Sequence variants of a minibinder against a Bacillales carrier domain-containing protein

The target is a carrier domain-containing protein from Bacillales, or possibly one domain of it.

Target sequence: MREKLLELVLKTIDEFNIAYQQKLPLEKGEETPLYGKDGVVDSLGLVSLIVMIEQAIEDEWEVSLILADERALSQKTSPFLNVSLLVNYINSLMDEEIPVWTDRSL

Starting binder sequence: SRAQRALLVSLLEAIKGRAIREIRRHSTLEGQLYVVKRLRSIIRFIFGNLYGDPDPELVEIARDEQVKFLRFIDALEREVRRKFAQ

All structures are predicted, and every binding outcome is computed from their interfaces rather than measured.

1. The first round applies Asn49→Ser and Leu58→Val to the starting binder, where the Asn49 backbone hydrogen-bonds to target Ser43 and Leu58 rests against target Leu44. Predicted affinity is essentially unchanged, so the start remains the working design. Both smaller residues only graze the target, suggesting that neither original contact contributes much.

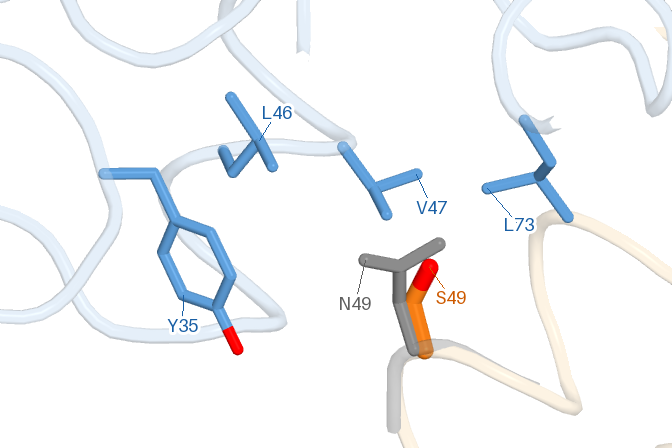
Binder Asn49→Ser, with the old side chain gray, the new one orange, and target Tyr35, Leu46, Val47 and Leu73 blue. Here and below, any dashes link polar atoms that lie close in one sampled model; a bond that most other predictions lack is treated as absent in the text.

2. Asn49→Leu replaces the same helix 2 residue beside target Ser43. The result is a large predicted gain, and the mutation is carried forward. Leu49 lies against target Tyr35 and Leu46, while binder Glu22 gains a hydrogen bond to target Thr102. Leucine probably covers this nonpolar patch better than asparagine or serine can.

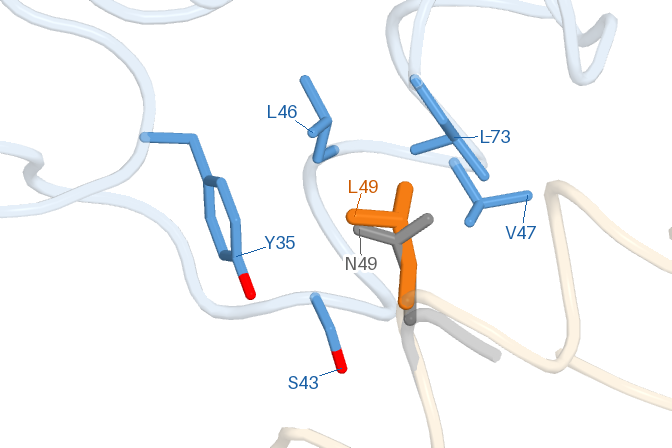
Asn49→Leu with target Tyr35, Ser43, Leu46, Val47 and Leu73.

3. Tyr34→Val and Ile42→Trp both alter helix 2. Tyr34 hydrogen-bonds to the target's Val100 backbone and touches its Asp103 and Leu106; Ile42 meets target Ile66, Ala68 and Trp101. The pair is predicted to be harmless but is not kept. Val34 has no lasting contact, whereas Trp42 reaches target Val51 and hydrogen-bonds to Glu54, so gains and losses may cancel.

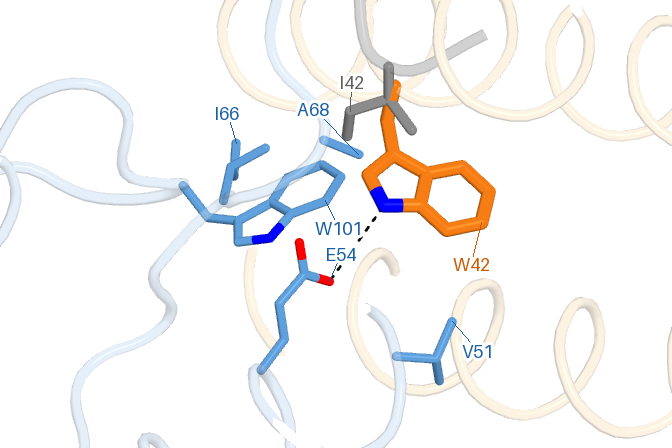
Ile42→Trp with target Val51, Glu54, Ile66, Ala68 and Trp101.

4. This round combines Glu30→Asp and Asp53→Phe. Glu30 in helix 2 brushes target Leu106, and loop residue Asp53 hydrogen-bonds to target Ser43 near the like-charged Asp42. Computed binding holds level, and the working design stands. Asp30 remains peripheral, while Phe53 covers target Tyr35, Asp42 and Ser43, perhaps making up for the lost hydrogen bonds.

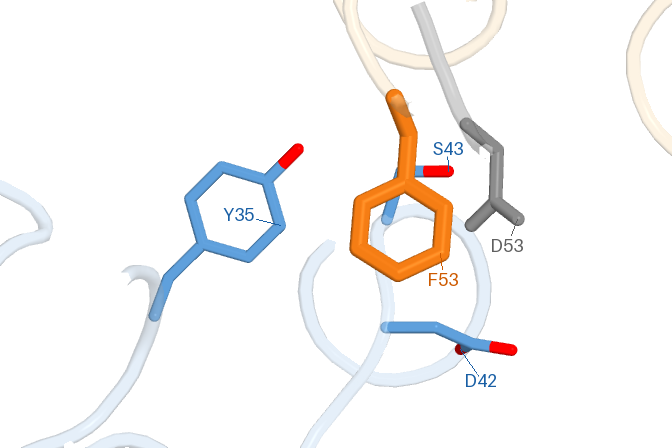
Asp53→Phe beside target Tyr35, Asp42 and Ser43.

5. Phe45→Arg accompanies Asp53→Thr. Phe45 in helix 2 sits among target Ile50, Ala68, Asp69, Leu73 and Phe80, and Asp53 bonds to target Ser43. Predicted affinity falls sharply, and both are discarded. The binder shifts, Arg45 pairs with target Glu54, and Thr53 makes little contact. A charge probably suits the largely hydrophobic pocket poorly, although the two mutations are not separated.

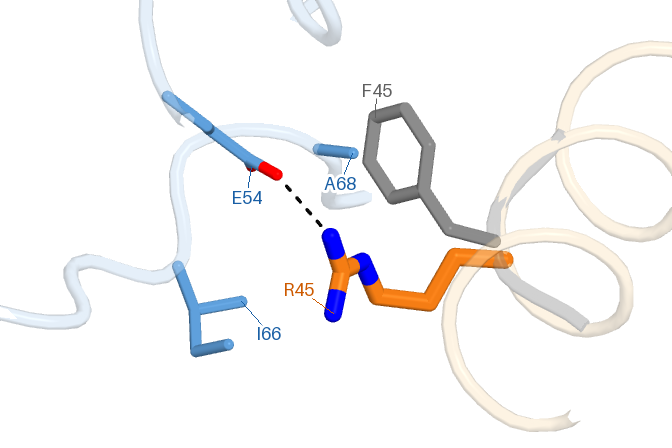
Phe45→Arg with target Glu54, Ile66 and Ala68, the old binder laid onto the new pose.

6. Leu50→Gln changes a helix 2 residue that leans on target Ser43 and Leu44. The mutation is predicted to destabilize the complex, so leucine stays. Gln50 scarcely reaches either partner, probably because a polar amide is a poor match for the target's leucine.

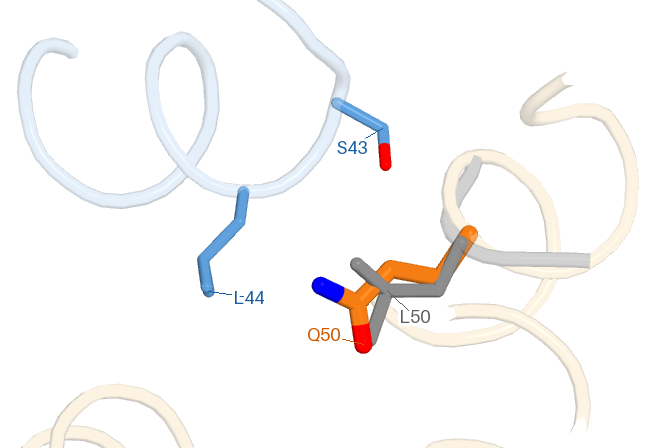
Leu50→Gln beside target Ser43 and Leu44.

7. Leu7→Met and Arg38→Gln are made together. Leu7 in helix 1 touches target Tyr20 and Leu44; Arg38 in helix 2 forms a salt bridge with target Asp69 but lies near target Arg71. Computed binding goes up, and both enter the working design. Met7 adds target Phe16, while Gln38 contacts target Ile66 and Trp101 and hydrogen-bonds to the Val100 backbone. Broader packing and relief of charge repulsion could each contribute.

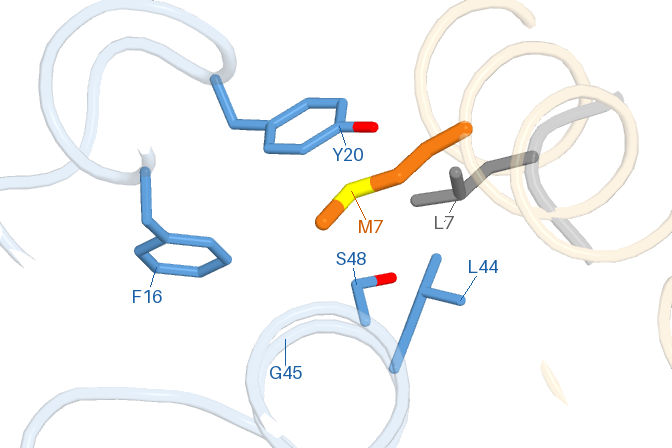
Leu7→Met with target Phe16, Tyr20, Leu44 and Ser48.

8. In helix 1, Ile15→Val and Ala19→Thr replace residues touching target Val51 and Trp101, respectively. There is no clear predicted gain or loss, and neither is retained. Val15 still meets Val51, but Thr19 has no stable partner, suggesting that the alanine contact is dispensable.

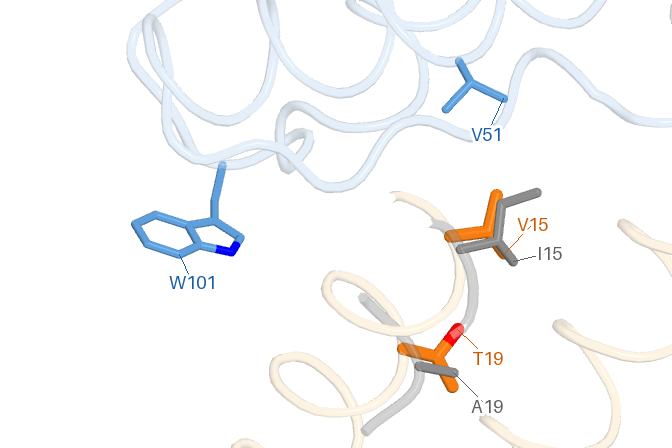
Ile15→Val and Ala19→Thr with target Val51 and Trp101.

9. Glu22→Lys is paired with Ile42→Gln. Glu22 in helix 1 hydrogen-bonds to target Ser64 and Thr102 near target Glu58, Ile42 contacts target Ile66, and both touch target Trp101. The combination is predicted to be harmful and is dropped. Lys22 loses the hydrogen bonds, and positions 18, 19, 22 and 42 of the binder all lose contact with Trp101. Uncovering that ring may contribute, but this round cannot assign the loss to either mutation.

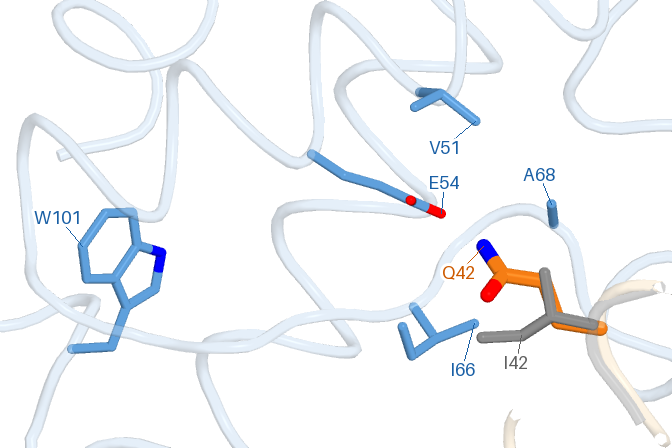
Ile42→Gln with target Val51, Glu54, Ile66, Ala68 and Trp101.

10. Ile46→Val shortens a helix 2 side chain lying against target Val47. Predicted affinity stays about the same, and isoleucine is retained. Val46 only skims Val47, so close contact here appears to matter little.

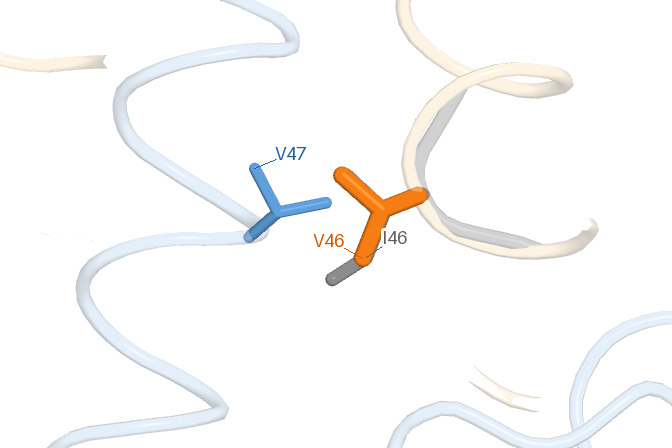
Ile46→Val beside target Val47.

11. Leu11→Ala trims a helix 1 residue that contacts target Val47, Ser48 and Val51. Predicted affinity rises, and Ala11 joins the working design. Alanine hardly touches those residues, but binder Met7, Ile46 and Leu50 gain contacts with target Ser48, Ala68 and Val47, respectively. Less bulk may let the neighbouring side chains settle more closely.

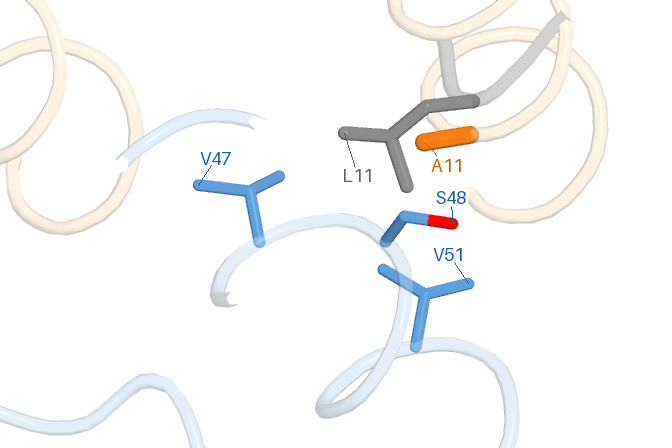
Leu11→Ala facing target Val47, Ser48 and Val51.

12. The next mutations are Leu49→Arg and Leu58→Phe. Leu49 now only brushes target Ser43, Leu46 and Val47, while Leu58 in helix 3 meets target Leu44. Computed binding goes down, so both leucines stay. Phe58 keeps the Leu44 contact, Arg49 finds no firm partner, and binder Asp53 loses its hydrogen bonds to Ser43. Charge beside a nonpolar patch is a plausible cause, though the bulkier Phe58 may share responsibility.

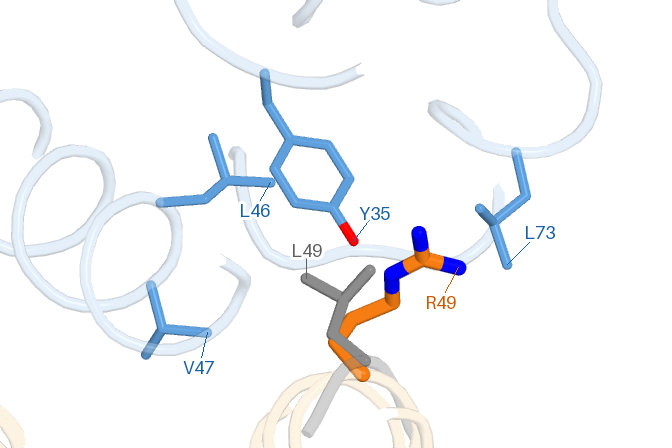
Leu49→Arg with target Tyr35, Leu46, Val47 and Leu73.

13. Ala14→Pro is combined with Ile42→Gln. Ala14 in helix 1 grazes target Val51, and Ile42 contacts target Ile66 and Trp101. The predicted effect is neutral, and neither is adopted. Pro14 meets target Val51 and Gln55, while Gln42 hydrogen-bonds to target Glu54. This tolerance points toward Lys22 as the liability in round 9, although the backgrounds differ and Pro14 could be compensating.

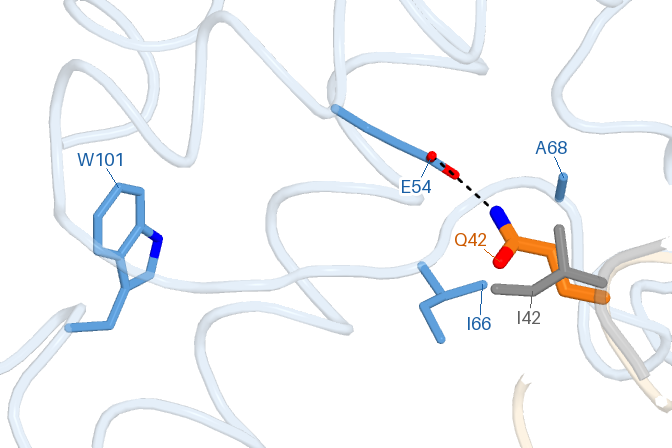
Ile42→Gln with target Glu54, Ile66, Ala68 and Trp101.

14. Met7→Gly and Leu8→Glu alter adjacent helix 1 residues. Met7 spans target Phe16, Tyr20, Leu44 and Ser48, and Leu8 also touches Leu44. A large predicted loss follows, and the pair is rejected. The binder cannot be placed reliably, so its new contacts are unknown. Stripping hydrophobic cover from Leu44 and weakening the helix with glycine are both possible causes.

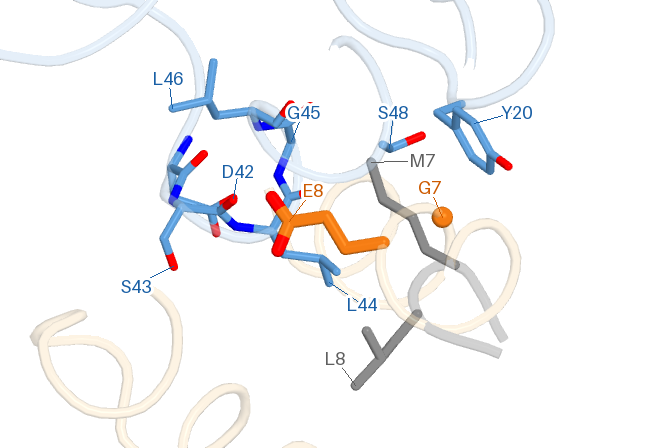
Met7→Gly and Leu8→Glu laid onto the earlier design's pose, near target Tyr20, Asp42, Leu44 and Ser48.

15. Met7→Tyr and Leu58→Met change two residues that share target Leu44, with Met7 also reaching Phe16, Tyr20 and Ser48. Computed binding hardly moves, leaving the working design as it is. Tyr7 keeps Tyr20 and Leu44, and Met58 keeps Leu44, which may be sufficient coverage.

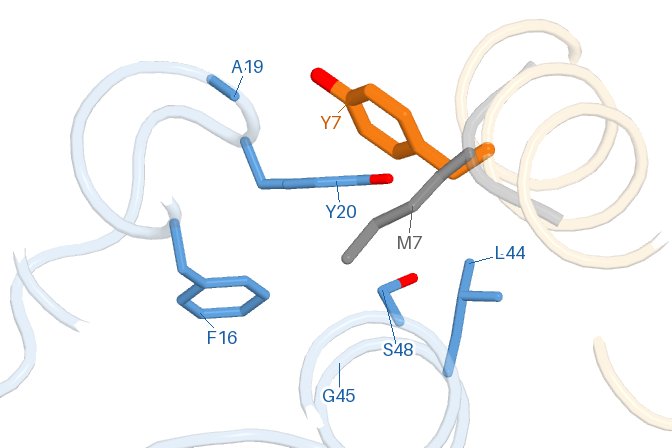
Met7→Tyr with target Phe16, Tyr20, Leu44 and Ser48.

16. Ala11→Trp enlarges the residue lightly touching target Val47, Ser48 and Val51. Predicted affinity falls, and alanine remains. Trp11 contacts target Tyr20, Val51 and Met52 and hydrogen-bonds to Ser48, but binder Met7 loses target Phe16 and Ser48. As with leucine, bulk here seems to cost more in neighbouring packing than it supplies.

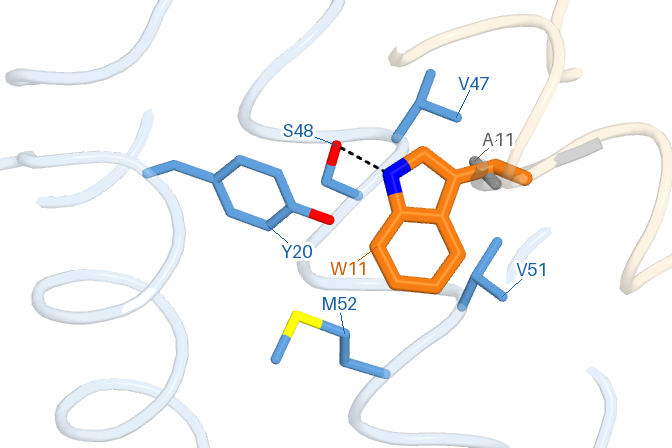
Ala11→Trp with target Tyr20, Val47, Ser48, Val51 and Met52.

17. Asp53→Glu lengthens the loop residue bonded to target Ser43 near Asp42. It is predicted to be harmless, without a benefit that would carry it forward. Glu53 preserves both the hydrogen bonds and the proximity of like charges, which probably explains the similarity.

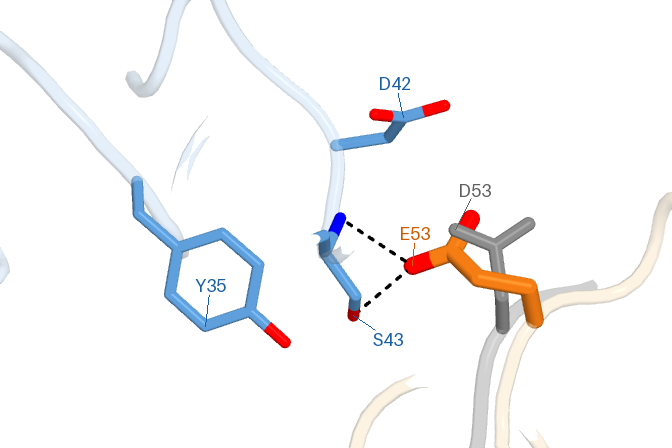
Asp53→Glu beside target Tyr35, Asp42 and Ser43.

18. Met7→Gln replaces the side chain lying across target Phe16, Tyr20, Leu44 and Ser48. The predicted stability of the complex is little changed, and methionine stays. Gln7 still meets Tyr20 and Leu44 and hydrogen-bonds to Ser48, suggesting that reach matters more here than strict hydrophobicity.

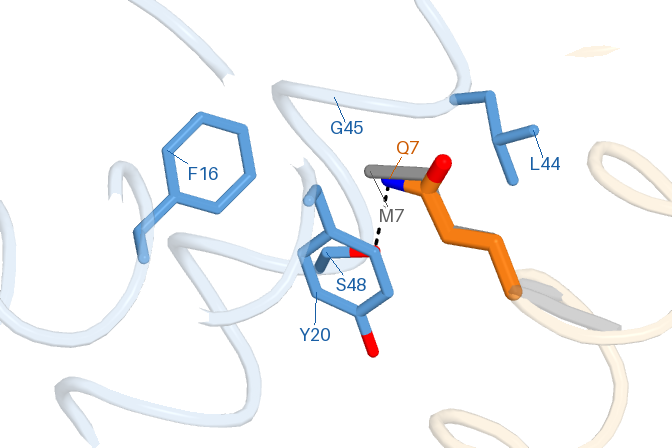
Met7→Gln with target Phe16, Tyr20, Leu44 and Ser48.

The best design overall is that of round 11, which carries Leu7→Met, Leu11→Ala, Arg38→Gln and Asn49→Leu. Its interface is modelled with confidence, and its predicted binding is far better than that of the start.

Final binder sequence: SRAQRAMLVSALEAIKGRAIREIRRHSTLEGQLYVVKQLRSIIRFIFGLLYGDPDPELVEIARDEQVKFLRFIDALEREVRRKFAQ

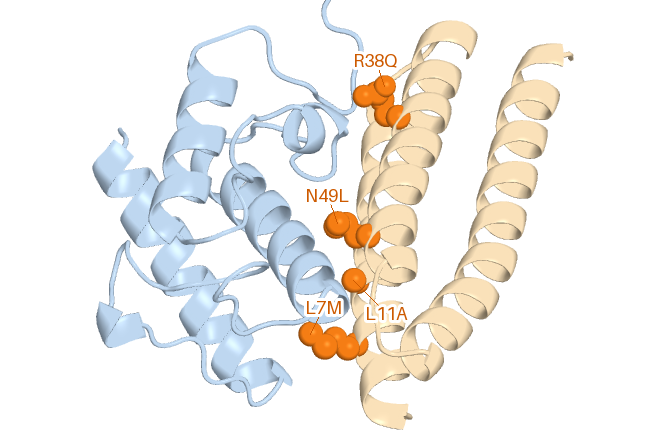
The final complex, with the target pale blue, the binder pale orange and side chains that differ from the start as orange spheres.

The predictions favor a binder that surrounds target Leu44 with uncharged, mostly hydrophobic side chains at positions 7, 8 and 50. Binder position 50 prefers leucine to glutamine, whereas position 7 accepts methionine, tyrosine or glutamine. Leucine is the best residue tried at 49, near target Leu46, and a small residue is favored at 11, opposite target Val47, Ser48 and Val51. Paired mutations suggest, less directly, keeping binder Phe45 in its hydrophobic pocket and the hydrogen-bonding Glu22 and Gln38 beside target Trp101. Binder positions 42, 46, 53 and 58 tolerate some variation. The predictions disfavor bulk at 11 and polarity at 50 and, with the uncertainty of paired changes, positive charge at 22, 45 or 49 and glycine at 7 together with glutamate at 8.